The target is an Hpt domain-containing protein from Pseudomonas.

Target sequence: MVFFNRGCLEAVTKGERLAQYDLLAALLESGREDYAKLQVYLKKPDRTELREFSSKLRGVALVVGSEFLVKACVRLEKACASPDSNLEQIYRDGHFLKFNMEVFERAISAELASRN

Starting nanobody, numbered sequentially along the chain like the target: QVKLQESGGGLVQPGGSLRLSCASSVPVSSIDGMGWYRQAPGKQRELVAGINIGGITVYADSVKGRFTISRDDAKNTVFLQMNSLTTEDTAVYYCNAFYEEDDEINEYWGQGTQVTVSS

In silico complex, binder last:
């Protein structure tokens, strides 16, 4: 399993190196913004906000082939959608997503640094 | 219940090395995600190094090339080898892990171990 898939990145950008760099930079910036939003949401969790947040992020994660981030998003979406889930389960899945977002940021930052 | 026990912290001179250990009460090969965090005085906690269930590793830019996270399945332990230490590495280091049980993900933290880099 990978934090993002270079084959997916190449497919979306049609193999153009500048486009890949720009996409990675955009992913890093938006990822940091979304991370900050998640931290706020976790202080007072709202099922609708978290479900929408994780659904949007899952779409991004699928495009770049981040299997671990997809898994974390799916878990939080399911917890928010299930009438049987309590706030403690939502909180735990939210923190798991937070961890995977931190890991994703490190992976994207490292890839950008390797490309100058 | 999962328990994480950190060890290996202490006082070291700049340029020195330390190896932190995080012993787990469950197989580390089954942990869904694991990381070393640090918190320096007056700073926010940050992920220093992470390792996933597949064994893929990530690092903060500030430690890349100097720190290595590794997993020893036989010892049920995750390590952080820290080389070329500087005073900016002074912090409390925490082991963190996520473990899935019966379709529920749970988060665990160690107690923290102090690393001090000083002349």
């Amino acid at each position: 399993m990978v934090f993002f898939n270079r084959g997916c990145l190449e497919a979306v950008t049609k193999g153009e190196r500048l486009a890949q760099y720009d996409l990675l930079a955009a992913l890093l910036e938006s990822g940091r913004e979304d991370y900050a939003k998640l931290q706020v949401y976790l202080k007072k969790p709202d099922r609708t906000e978290l479900r929408e947040f994780s659904s949007k992020l899952r779409g991004v994660a699928l495009v770049v082939g981040s299997e671990f981030l997809v898994k974390a998003c799916v878990r939080l979406e399911k917890a928010c959608a299930s009438p049987d889930s309590n706030l403690e389960q939502i909180y735990r899945d939210g923190h798991f997503l937070k961890f995977n977002m931190e890991v994703f940021e490190r992976a994207i930052s490292a890839e950008l640094a390797s490309r100058n | 219940q999962v328990k994480l026990q950190e060890s290996g912290g202490g006082l070291v001179q700049p340029g020195g090395s330390l190896r932190l250990s995080c012993a787990s009460s469950v197989p580390v090969s089954s942990i869904d995600g694991m990381g070393w965090y640090r918190q320096a005085p007056g700073k926010q906690r940050e992920l220093v190094a992470g390792i996933n269930i597949g064994g893929i590793t990530v690092y903060a830019d500030s430690v890349k090339g100097r720190f290595t996270i590794s997993r020893d399945d036989a010892k049920n332990t995750v390590f952080l080898q820290m080389n070329s230490l500087t005073t900016e590495d002074t912090a409390v280091y925490y082991c963190n892990a996520f473990y899935e049980e019966d379709d529920e993900i749970n988060e665990y933290w160690g107690q923290g171990t102090q690393v001090t880099v000083s002349s």

All structures here are computed, and each change in binding reflects how a structure prediction rates the variant's interface, with nothing measured.

The first variant is Y59W/D103E/N106R. The nanobody's Tyr59 grazes target Arg106, the backbone of its Asp103 hydrogen-bonds to target Arg75, and its Asn106 hydrogen-bonds to target Arg92. Predicted binding is reduced. Trp59 gains contact with target Arg106 and Glu103 keeps the backbone bond, but the new arginine sits near target Arg92, and binder Tyr37 loses its hold on target Glu102. Repulsion between the arginines is a plausible cause, though it isn't tested separately.

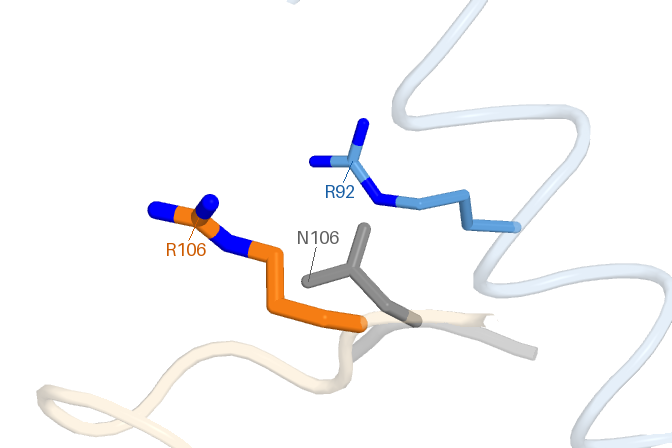
N106R beside target Arg92, with the old side chain in gray, the new one in orange and the target in blue. Dashes in these pictures mark polar contacts in a single prediction; a bond that most other predictions lack is treated as absent in the text.

Next is D32F/I56W/I105L. Binder Asp32 forms a salt bridge with target Lys71 and touches Phe96, binder Ile56 rests on target Phe3, and binder Ile105 lies among target Arg75, Arg92, Asp93 and Phe96. This variant is predicted to bind much more weakly. The nanobody docks differently: both new aromatic rings find extra contacts, but Leu105 leaves target Arg92 and Asp93. The added bulk may not fit the original arrangement.

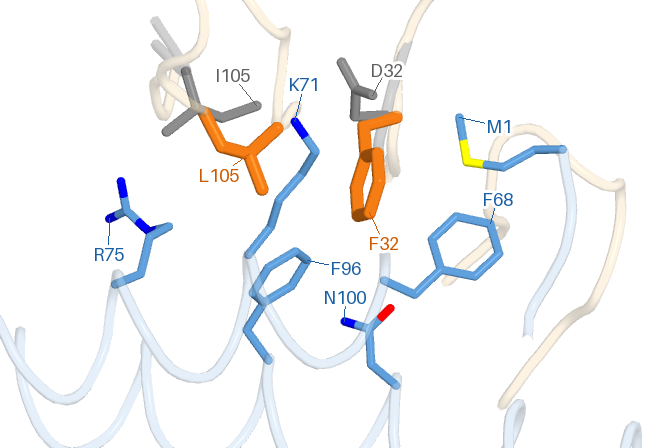
I105L and D32F near target Phe68, Lys71, Arg75 and Phe96, with the old binder overlaid on the new pose.

In G33S/N52S/F98Y, the binder gives up Gly33, which just reaches target Phe99, Asn52, which contacts target Phe3 and Phe68, and Phe98, which nestles against target His95, Phe96 and Phe99. The combination is predicted to be very damaging. No reliable complex emerges, so there are no new contacts to read. Adding hydroxyl groups along such an aromatic surface may be costly.

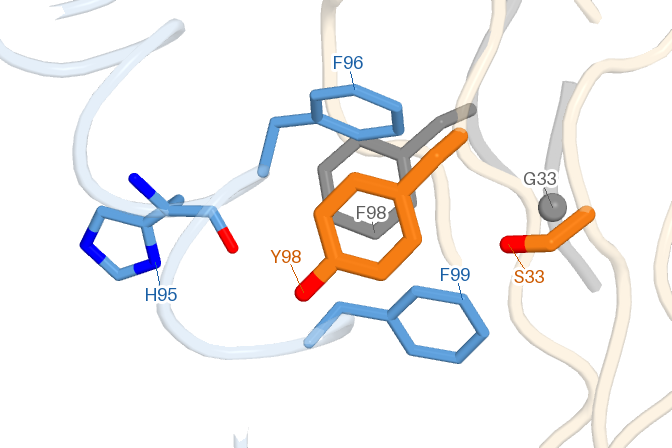
F98Y and G33S overlaid on the earlier pose, with target His95, Phe96 and Phe99.

I56A trims the CDR2 isoleucine that rests on target Phe3. Predicted binding is improved, and this becomes the best design so far. Alanine still reaches Phe3, while binder Glu107 gains a hydrogen bond to target His95. That bond also appeared in the first variant, so it is not a sufficient explanation. Perhaps the smaller side chain lets the loop settle more comfortably.

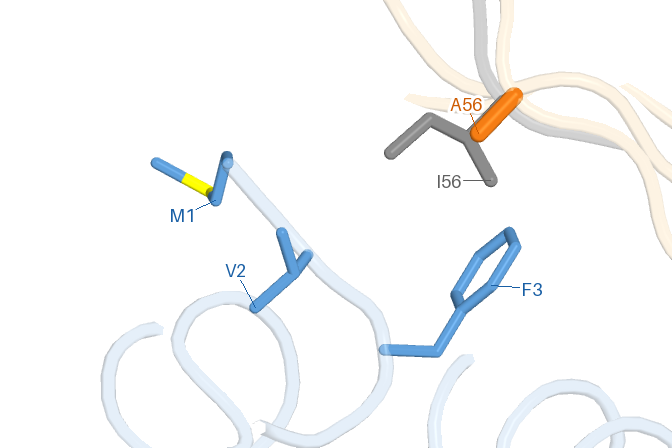
I56A next to target Met1, Val2 and Phe3.

With Ala56 carried forward, G33P/F98L/E104L changes the glycine near target Phe99, the phenylalanine in the aromatic patch, and binder Glu104, which pairs with target Arg92. Predicted binding drops sharply, and the nanobody cannot be placed with any certainty. Proline could strain CDR1, and leucine covers less of the patch than phenylalanine, but their effects can't be separated from the lost salt bridge.

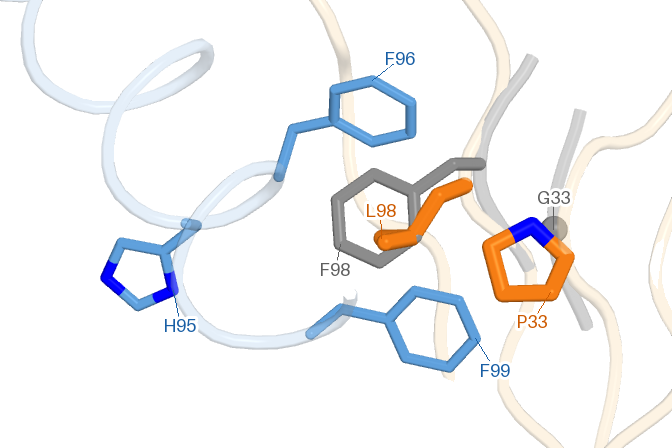
F98L and G33P overlaid on the earlier pose, beside target His95, Phe96 and Phe99.

T57K replaces a binder threonine that only brushes target Phe3. Predicted binding is essentially unchanged, and the mutation is not kept. Lysine stays just as peripheral, which probably explains why its charge matters so little.

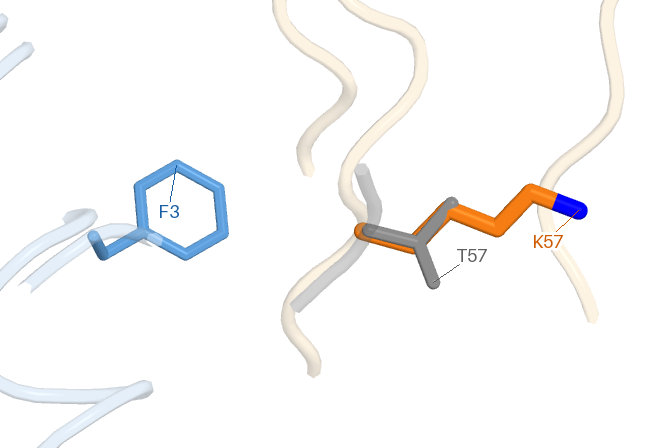
T57K near target Phe3.

V58W/E100Y/I105F puts aromatic rings at three well-connected binder positions. Val58 fits among target Phe3, Val103, Arg106 and Ala107, Glu100 forms salt bridges with target Lys71 and Arg75, and Ile105 sits by target Arg92 and Phe96. The variant is predicted to bind far more weakly, with no dependable docking. The rings may overfill sites suited to branched side chains, and tyrosine cannot replace the glutamate's charge.

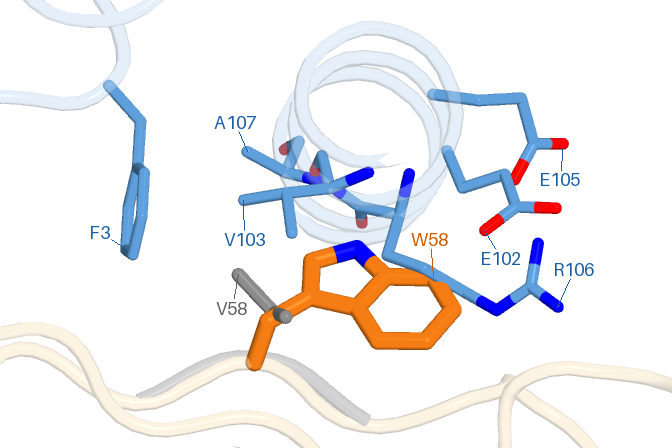
V58W overlaid on the earlier pose, among target Phe3, Val103, Arg106 and Ala107.

V58P/F98E/E104V alters the same valine, along with binder Phe98 in the aromatic patch and binder Glu104 opposite target Arg92. The predicted damage is severe, and the binding mode is left unresolved. Burying a carboxylate against phenylalanines should be expensive, and proline may distort the strand at position 58.

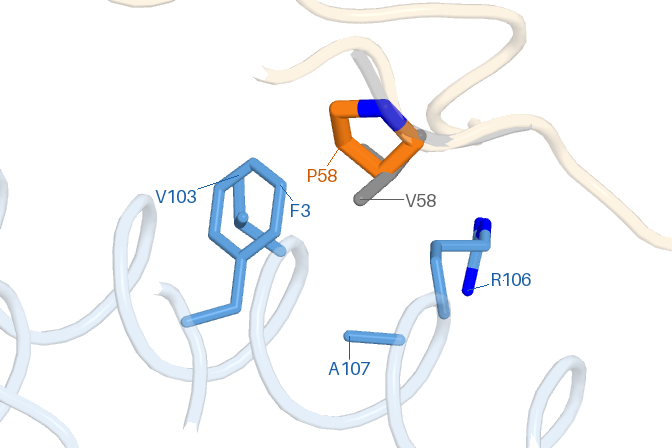
V58P overlaid on the earlier pose, with target Phe3, Val103, Arg106 and Ala107.

Then comes T57I/E100R/D103G. Binder Thr57 is at the fringe near target Phe3, Glu100 pairs with target Lys71 and Arg75, and Asp103 bonds to that arginine through its backbone. Predicted binding is greatly reduced, and the model finds no convincing arrangement. The charge reversal is the natural suspect, since it would point an arginine at two positive residues, although glycine could also loosen CDR3.

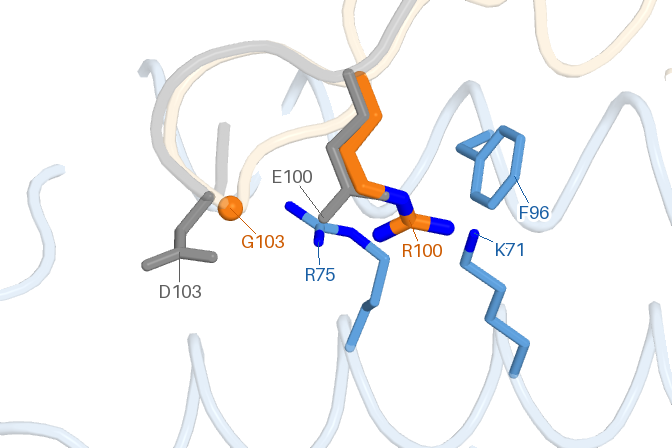
E100R and D103G overlaid on the earlier pose, near target Lys71, Arg75 and Phe96.

A56M/N96I/D103Y changes the binder's alanine on target Phe3, an asparagine that skims target Phe99, and the aspartate by target Arg75. It is predicted to bind much more weakly. Met56 extends to target Val103 and Ala107, Ile96 grazes target His95, and Tyr103 retains the backbone bond. However, binder Tyr37 shifts from target Phe99 and Glu102 to His95, suggesting that the new contacts come at the framework's expense.

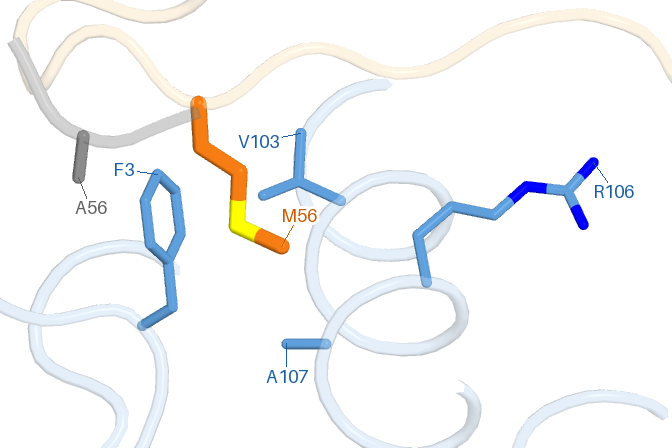
A56M with target Phe3, Val103, Arg106 and Ala107.

E104D shortens the binder side chain that forms a salt bridge with target Arg92. It is predicted to be tolerated, without a gain that would carry it forward. Aspartate keeps the bridge, although binder Ile105 loses its side-chain contact with Arg92. Either acid apparently has enough reach.

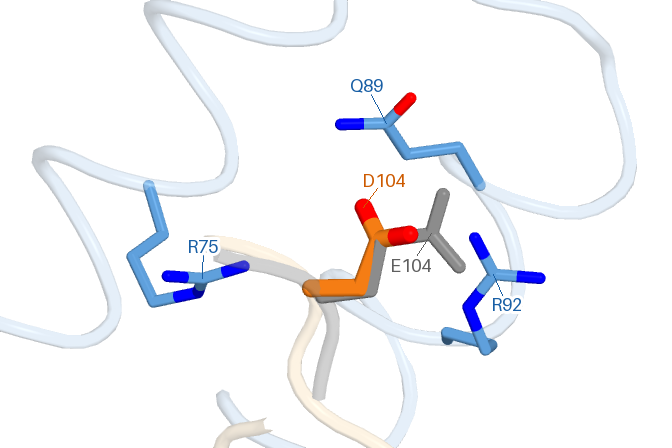
E104D near target Arg75, Gln89 and Arg92.

N52M/T57K/E104R involves the binder's asparagine against target Phe3 and Phe68, its peripheral threonine, and its glutamate paired with target Arg92. The variant is predicted to bind more tightly and takes over as the best design so far, with all three mutations kept. Met52 holds both phenylalanines and also reaches target Phe99 and Val103. Lys57 remains marginal, and Arg104 gives up the salt bridge, only skimming target Arg75 and Gln89. A flexible, nonpolar side chain filling a hydrophobic hollow is the likeliest explanation. T57K was neutral alone, but neither N52M nor E104R is isolated.

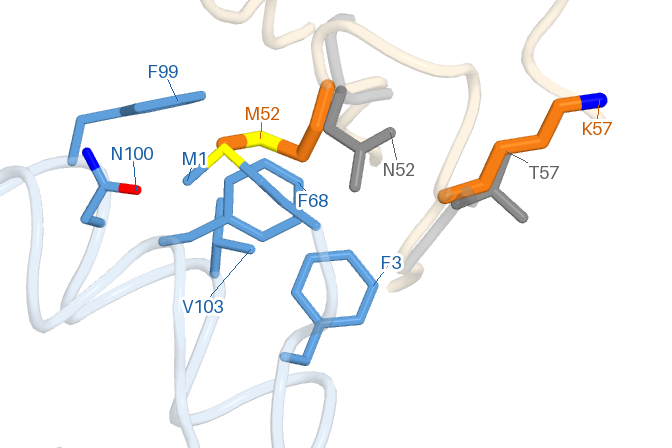
N52M and T57K with target Phe3, Phe68, Phe99 and Val103.

On this background, G33R/F98M/D103N changes the binder's glycine near target Phe99, its phenylalanine against target His95, Phe96 and Phe99, and its aspartate by target Arg75. Predicted binding falls steeply. Arg33 contacts target Phe96, Phe99 and Asn100 but brings positive charge close to Lys71, which binder Asp32 no longer engages. Met98 loses target His95, while Asn103 keeps the backbone bond. Both repulsion and poorer coverage of the patch may contribute.

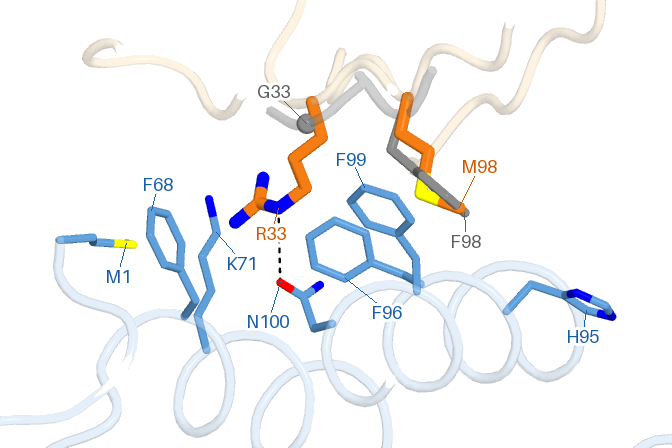
F98M and G33R among target Lys71, His95, Phe96, Phe99 and Asn100.

Y59N/F98L/R104S swaps the same phenylalanine and two lightly engaged binder residues, Tyr59 near target Arg106 and Arg104 near target Arg75 and Gln89. This set is predicted to be highly damaging. Asn59 stays marginal and Ser104 hydrogen-bonds to target Arg92, but Leu98 misses target His95. Binder Glu100 also loses target Lys71, and binder Ile105 loses target Arg92 and Asp93. Losing the ring at 98 is a likely factor, as every variant that replaces Phe98 fares badly, though always alongside other mutations.

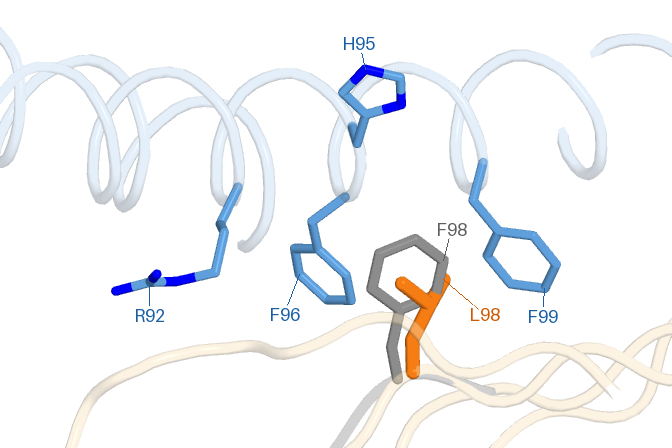
F98L with target Arg92, His95, Phe96 and Phe99.

D32L removes the binder aspartate that pairs with target Lys71 and touches Phe96. Predicted binding holds about level, so Asp32 stays. Leucine keeps the Phe96 contact, but both binder salt bridges to Lys71 disappear, and binder Ile105 again loses target Arg92 and Asp93. These contacts seem dispensable, or else nonpolar contact compensates. Either way, their loss in the two preceding variants probably doesn't explain those large drops.

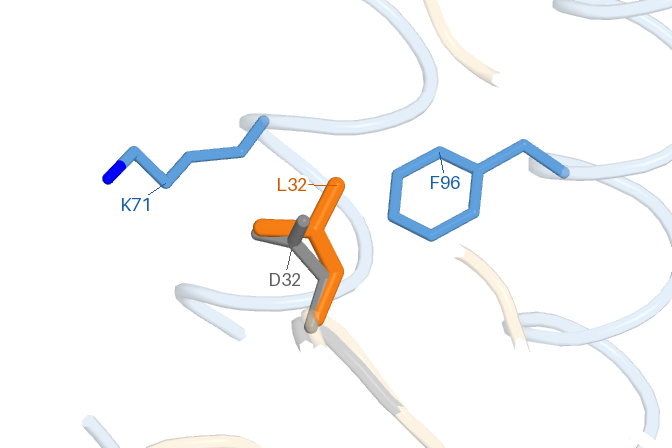
D32L beside target Lys71 and Phe96.

I53V shortens a CDR2 residue in glancing contact with target Phe68. It is predicted to be tolerated but no better, and is not adopted. Valine makes the same faint contact, so the missing methyl group probably contributed little.

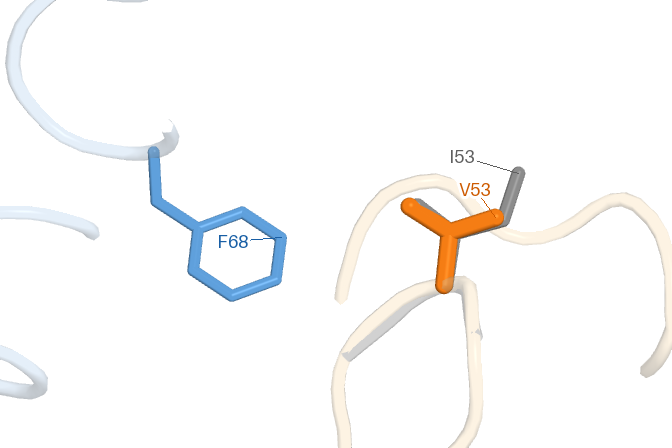
I53V near target Phe68.

G33S/Y59F/I105G changes binder Gly33 and Tyr59, which lightly touch target Phe99 and Arg106 respectively, and binder Ile105, which lies against target Arg75, Arg92, Asp93 and Phe96. The variant is predicted to bind more weakly. Ser33 gains contact with target Phe99, Phe59 remains peripheral, and binder Arg104 settles against target Gln89. Gly105 loses target Phe96 and hardly reaches the others, so the space left by isoleucine is the most plausible cost.

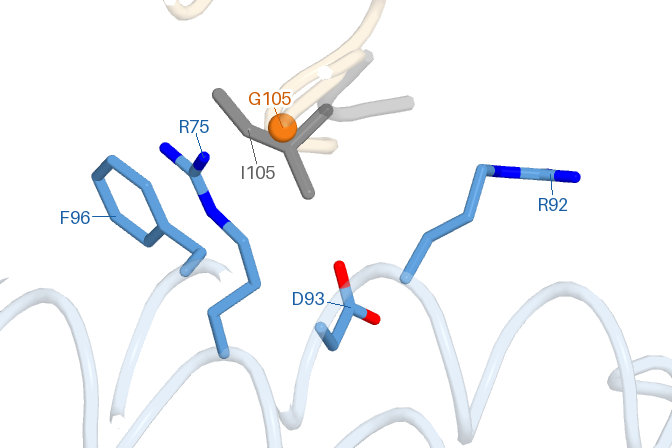
I105G with target Arg75, Arg92, Asp93 and Phe96.

The best design overall is N52M/I56A/T57K/E104R, which is predicted to bind far more tightly than the starting nanobody and has a confidently modelled interface.

Its sequence is: QVKLQESGGGLVQPGGSLRLSCASSVPVSSIDGMGWYRQAPGKQRELVAGIMIGGAKVYADSVKGRFTISRDDAKNTVFLQMNSLTTEDTAVYYCNAFYEEDDRINEYWGQGTQVTVSS

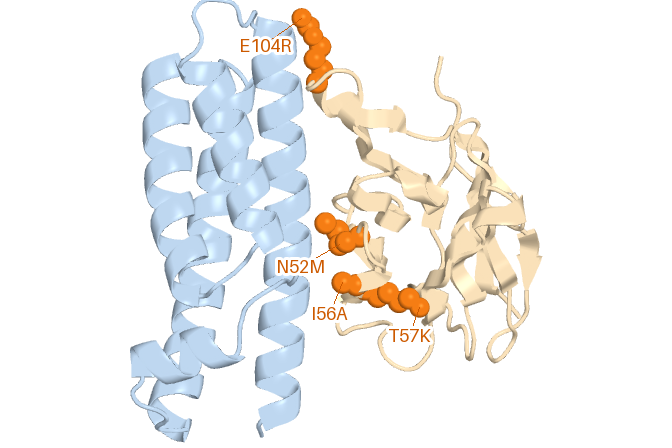
The final complex, with the target in pale blue, the binder in pale orange and the mutated side chains as orange spheres.

The predictions favor well-fitted nonpolar side chains over this target's phenylalanine-rich face. On the binder, that means Phe98 against target His95, Phe96 and Phe99, Met52 between target Phe3, Phe68, Phe99 and Val103, a compact Val58 near target Ala107, and Ile105 beside target Phe96 and Arg92. Small is favored at binder position 56, the only place where a single mutation improves predicted binding. The other preferences are inferred from combined mutations.

Around that core, the best design keeps binder Glu100 facing target Lys71 and Arg75, binder Asn106 bonded to target Arg92, and framework Tyr37 and Leu47 against target Glu102. Binder positions 32, 53, 57 and 104 accept some variation. The predictions argue against replacing Phe98, removing the side chain at 105, putting positive charge at binder positions 33, 100 or 106, and adding bulk simply to gain contacts.